A nanobody against a bacterial OmpA-like domain

An arginine on one of the target's strands, with acidic residues close by, meets the backbone of this nanobody's CDR3 loop. The target is a bacterial OmpA-like domain-containing protein. All structures and outcomes here are computed, so every statement about binding is a prediction from a modeled interface.

Target: MIGGLAGAAIGGGIGYKLDQQAKELQQIKDAEVRREEDRLVVTMSEAILFDLNSTALKSGAKQQLEKMAEVMVRYPENDILVTGHTDNTGSEKYNQDLSERRAKAVKNYLVLKGISARRITSMGFGETMPVASNATPEGRQKNRRVEIEIKPRQQPAS

Starting nanobody: QVQLQESGGGLVQAGGSLRLSCTVSGRTSSNYEIGWFRQAAGKGREFVAAMFSTNGRTYHTDSVKGRFTISKDSAKNTMYLQMNSLKPEDTAVYYCAHMALIRHGGTVSALVNWGQGTQVTVSS

Numbering is sequential along each chain, not by an antibody scheme. That arginine is target Arg39. Nearby, CDR3 covers target Phe125 and Met129, while CDR2 reaches target Glu92 and Gln96. Each variant makes replacements in the current lead, initially the starting nanobody, and is compared with it.

Should leucine 111 to lysine, in CDR3, be a priority?

Result: Yes, predicted binding rises. Leucine only rests against target Arg39. Lysine keeps that contact and adds a salt bridge to target Asp38, probably helping at this acidic loop. Binder Ser109 and the Ala110 backbone also gain hydrogen bonds to Arg39. This becomes the current lead.

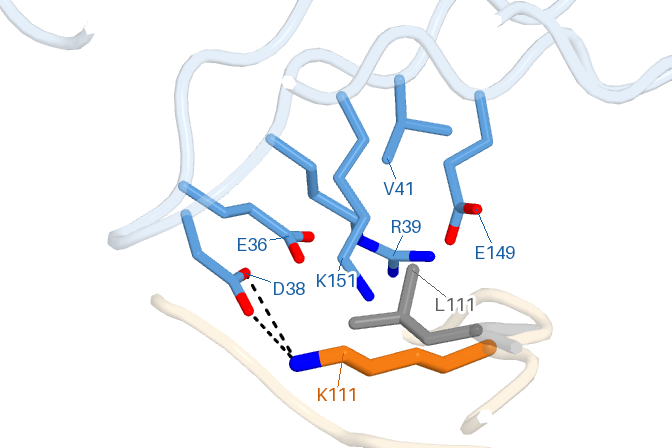
Leucine 111 to lysine near target Asp38 and Arg39, with the old side chain gray, the new orange and target residues blue. Dashes in these pictures mark polar contacts in a single prediction; the text goes by what most predictions agree on, which may be fewer bonds.

Is leucine 101 to tyrosine, in CDR3, an improvement?

Result: No, it is a large predicted step backward. Leucine lies against target Met129 and Pro130, whereas the tyrosine variant has no reliable placement. The ring may be too bulky here.

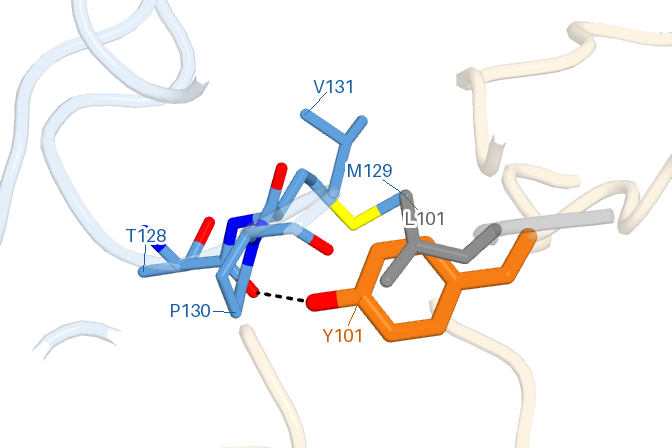
Leucine 101 to tyrosine near target Met129 and Pro130.

Is tyrosine 59 to leucine in CDR2, with lysine 111 to glycine, worth pursuing?

Result: No, it is predicted to bind far worse. Leucine still touches target Gln96, but glycine gives up the bridge to target Asp38 and only grazes Arg39. Either replacement could be responsible.

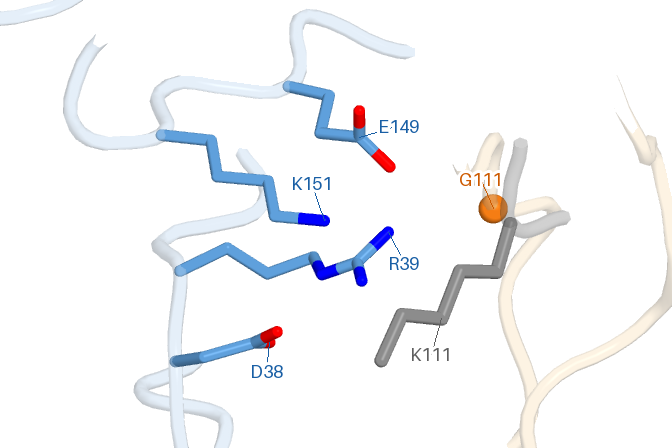
Lysine 111 to glycine near target Asp38 and Arg39.

Does tyrosine 59 to phenylalanine, with serine 109 to alanine in CDR3, weaken binding?

Result: Yes, predicted binding is much weaker. Each replacement removes a hydroxyl. Phenylalanine keeps the contact with target Gln96, while alanine loses serine's hydrogen bond to target Arg39. That loss is a plausible cause, though it is not isolated.

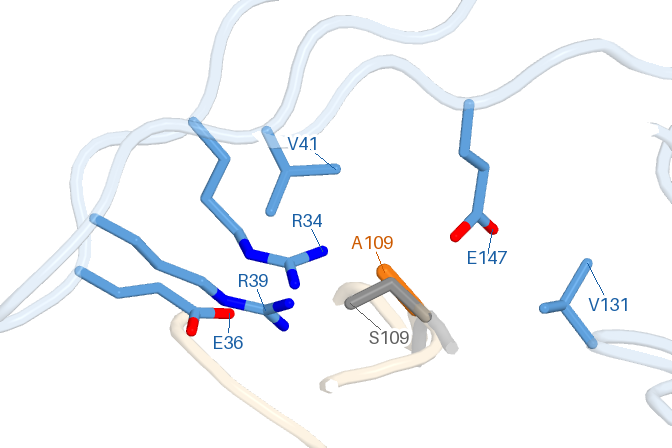
Serine 109 to alanine near target Arg34 and Arg39.

Should phenylalanine 52 to arginine in CDR2, with isoleucine 102 to valine and threonine 107 to lysine in CDR3, take priority?

Result: Yes, predicted binding rises. Arginine keeps contact with target Thr128 but leaves Gln96, and position 102 stays peripheral. Lysine, like threonine, lies against target Arg34, and adds a salt bridge to target Glu32. Binder Glu33 gains a hydrogen bond to Thr128. Credit cannot be divided, and all three enter the current lead.

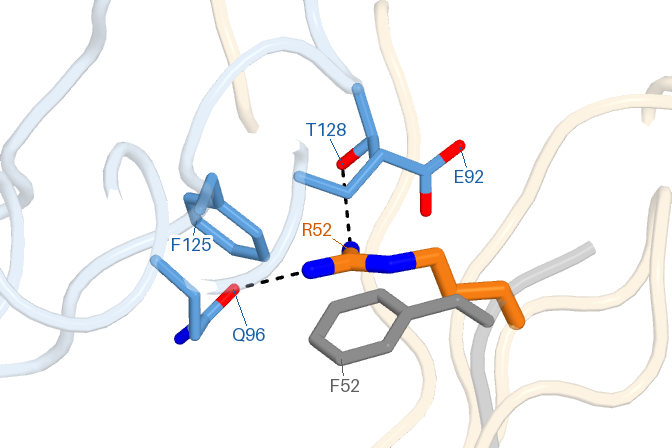
Phenylalanine 52 to arginine near target Gln96 and Thr128.

Does arginine 57 to lysine, in CDR2, improve on the current lead?

Result: No, it is predicted to be on par. Both form a salt bridge with target Glu92, so either positive side chain seems adequate. Arginine stays.

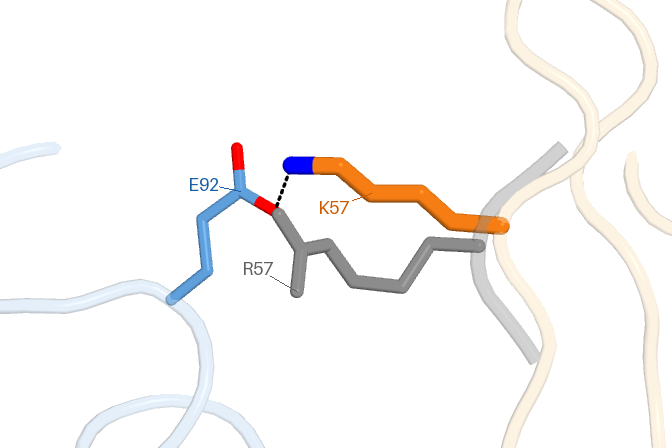
Arginine 57 to lysine beside target Glu92.

Is it worth combining arginine 57 to tyrosine, tyrosine 59 to alanine and leucine 101 to tryptophan?

Result: No, predicted binding is far worse. The old side chains meet target Glu92, Gln96, Met129 and Pro130. The variant cannot be placed with confidence, leaving lost charge, lost surface and added bulk all suspect.

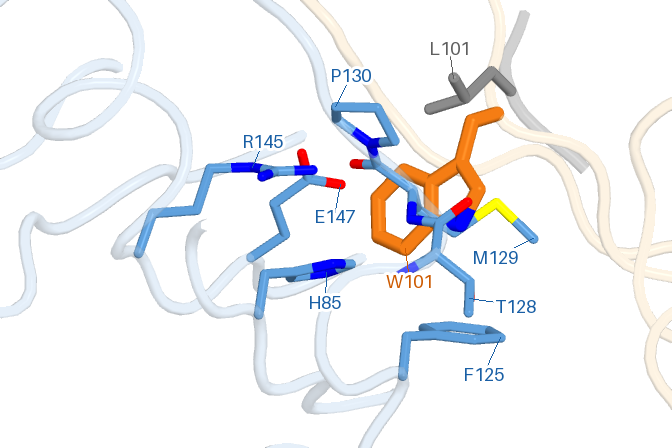
Leucine 101 to tryptophan, laid onto the earlier pose near target Met129 and Pro130.

Do valine 108 to lysine and alanine 110 to valine, both in CDR3, make a weaker binder?

Result: No, a stronger one is predicted. Lysine preserves the contact with target Val131. Valine 110 keeps alanine's backbone hydrogen bonds to target Arg39 and Glu147 and also reaches Phe125 and Met129. Better hydrophobic packing is a likely, unisolated explanation. Both join the current lead.

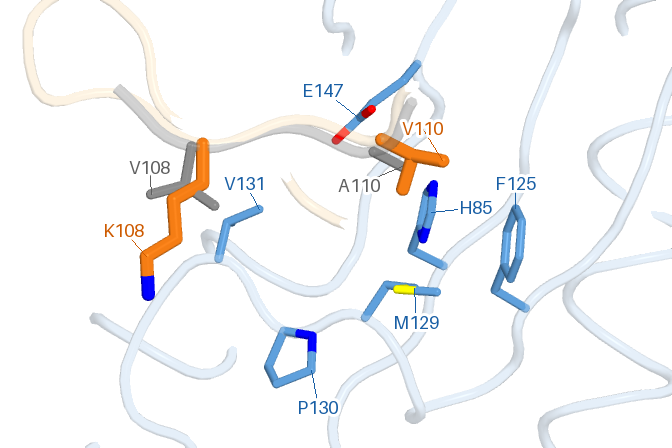
Alanine 110 to valine and valine 108 to lysine near target Phe125, Met129 and Val131.

Should leucine 101 to tryptophan, with valine 102 to glutamine, be prioritized?

Result: No, predicted binding falls. Tryptophan keeps leucine's contact with target Met129 and hydrogen-bonds to the Pro130 backbone. Glutamine bonds to target Glu36, which valine only skims. These added contacts do not explain the decline.

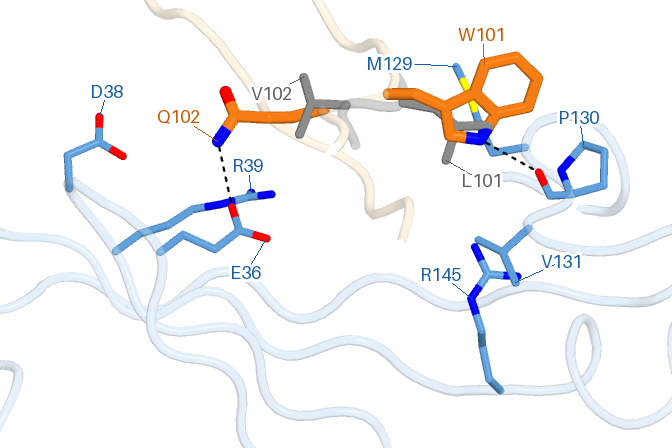
Leucine 101 to tryptophan and valine 102 to glutamine near target Glu36, Met129 and Pro130.

Is arginine 52 to tyrosine, with lysine 111 to tyrosine, an improvement?

Result: No, the prediction is a step backward. Position 52 still touches target Thr128. Tyrosine 111 trades the bridge to target Asp38 for a hydrogen bond to Glu36, and binder Ser109 and Val110 lose their bonds to target Arg39, which may be the cost.

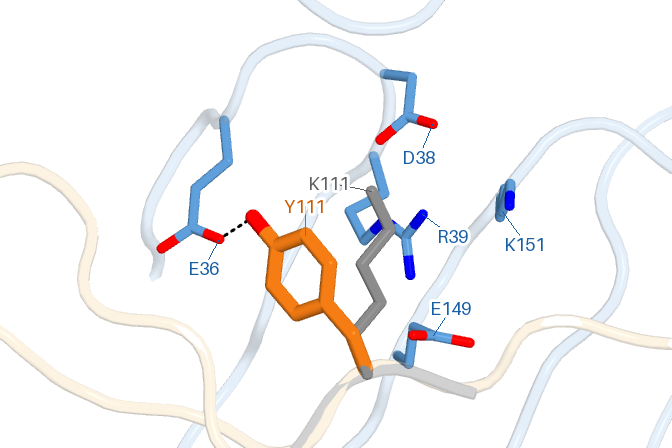
Lysine 111 to tyrosine near target Glu36, Asp38 and Arg39.

Are valine 102 to leucine and serine 109 to isoleucine worth pursuing?

Result: No, the pair is expected to bind worse. Position 102 loses its faint contact. Isoleucine touches target Glu36 and Val41 but cannot make serine's hydrogen bonds to Arg34 and Arg39, and binder Lys111 loses its bridge. This charged patch probably suits a polar residue better.

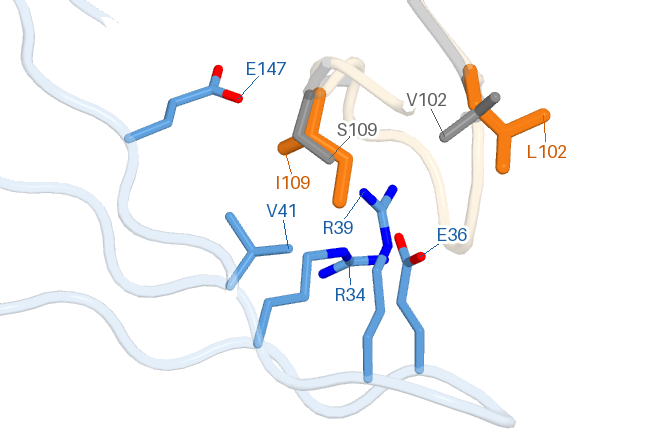
Serine 109 to isoleucine and valine 102 to leucine near target Arg34, Glu36 and Arg39.

Does tyrosine 32 to serine in CDR1, with leucine 101 to phenylalanine, weaken binding?

Result: Yes, it is weaker in the model. Position 32 goes from no stable contact to brushing target Met129. Phenylalanine adds target Pro130 to leucine's Met129 contact, but binder Glu33 loses touch with Met129. Again, a ring at 101 accompanies a decline.

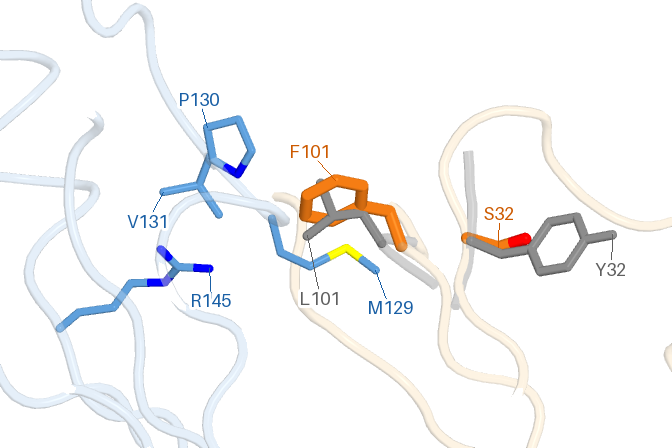
Leucine 101 to phenylalanine and tyrosine 32 to serine near target Met129 and Pro130.

Should arginine 52 to phenylalanine, alanine 100 to proline in CDR3, and valine 110 to alanine take priority?

Result: No, predicted binding falls sharply. No dependable pose emerges. Two replacements restore starting residues, giving up valine's reach toward target Phe125 and Met129. The proline, replacing an alanine that grazes Met129, may distort the loop.

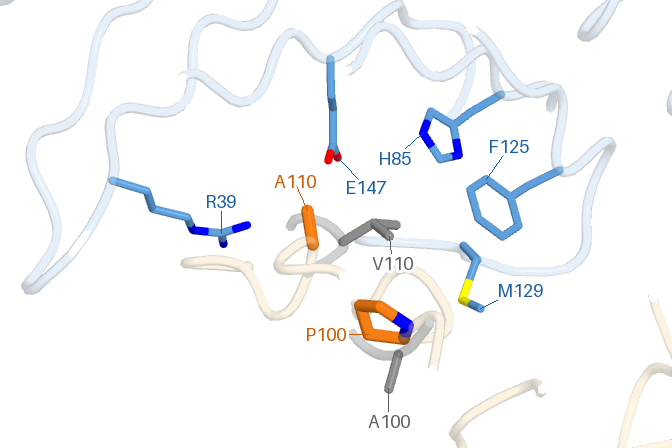
Valine 110 to alanine and alanine 100 to proline, laid onto the earlier pose near target Phe125 and Met129.

Is tyrosine 32 to methionine, with lysine 107 to arginine, an improvement?

Result: No, it is computed to be on par. Neither residue at binder position 32 holds a steady contact. Arginine keeps the bridge to target Glu32, though close to the like-charged Arg34. The current lead stands.

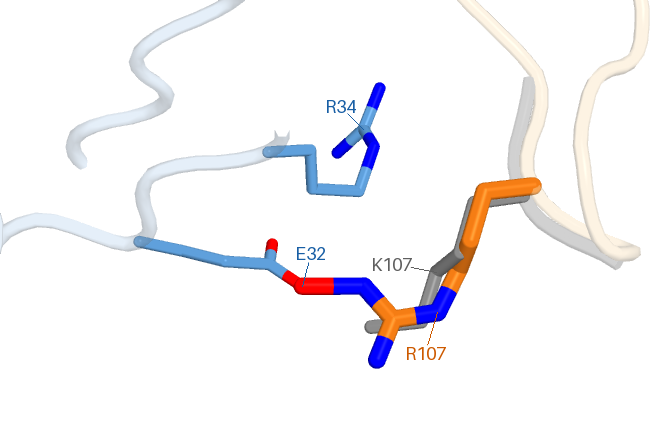
Lysine 107 to arginine near target Glu32 and Arg34.

Is arginine 52 to tyrosine, with lysine 107 to arginine, worth pursuing?

Result: Not for binding, which is predicted to be about the same. Contacts with target Thr128 and Glu32 persist. Since tyrosine 52 is tolerated here, its earlier setback probably comes from the accompanying tyrosine 111.

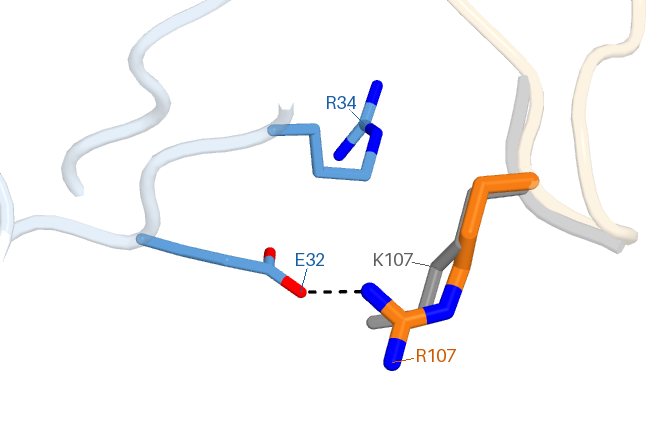
Lysine 107 to arginine beside target Glu32 and Arg34.

Do leucine 101 to isoleucine and serine 109 to arginine make a weaker binder?

Result: No, predicted binding is essentially unchanged. Isoleucine retains the contact with target Met129. Arginine exchanges serine's hydrogen bonds for bridges to target Glu36 and Glu149, but sits near the positive Arg34 and Arg39, and binder Lys111 loses its bridge. Gains and losses may cancel, and neither replacement is kept.

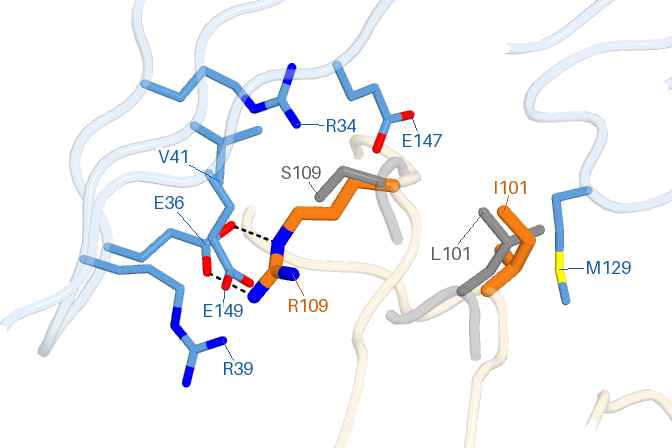
Serine 109 to arginine and leucine 101 to isoleucine near target Glu36, Arg39, Met129 and Glu149.

Should tyrosine 32 to asparagine, tyrosine 59 to histidine and lysine 107 to glutamate be prioritized?

Result: There is no particular reason, as predicted binding is about level. Asparagine grazes target Met129, and histidine adds hydrogen bonds to target Gln96 and Glu100. Glutamate puts a like charge beside target Glu32, so that bridge is either dispensable or compensated for.

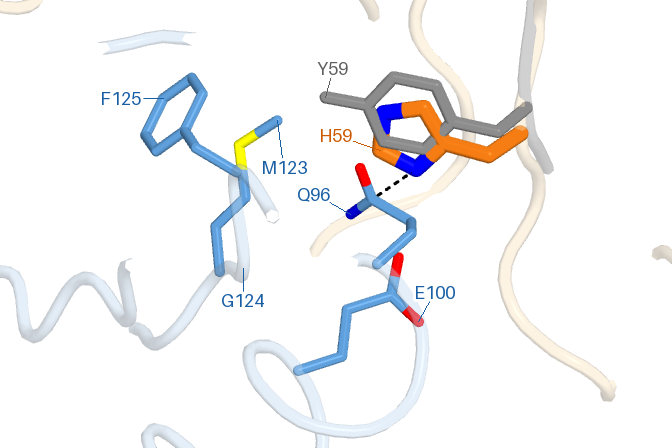
Tyrosine 59 to histidine near target Gln96 and Glu100.

The best design carries Arg52, Val102, Lys107, Lys108, Val110 and Lys111. Its modeled interface is confident, and it is predicted to bind far better than the start.

Final nanobody: QVQLQESGGGLVQAGGSLRLSCTVSGRTSSNYEIGWFRQAAGKGREFVAAMRSTNGRTYHTDSVKGRFTISKDSAKNTMYLQMNSLKPEDTAVYYCAHMALVRHGGKKSVKVNWGQGTQVTVSS

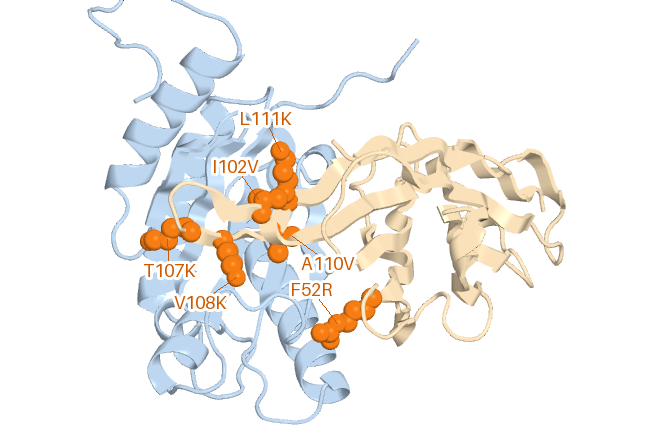
The final complex, with the target pale blue, the binder pale orange and changed side chains as orange spheres.

The predictions favor a CDR3 matched to the charged patch around target Arg39: lysine at 111 facing Asp38, a polar residue such as serine at 109, and valine at 110, bonding through its backbone while covering Phe125 and Met129. Position 101 suits leucine or isoleucine against target Met129. In CDR2, they favor a positive residue at 57 for target Glu92 and a polar ring at 59 for Gln96. Binder Phe37, Phe47 and Met99 cover target Met123 but go untested, while positions 32, 52 and 107 appear more forgiving. The predictions chiefly disfavor aromatic rings at 101 and, on evidence from combined replacements, nonpolar residues at 59 or 109, glycine or tyrosine at 111, and proline at 100.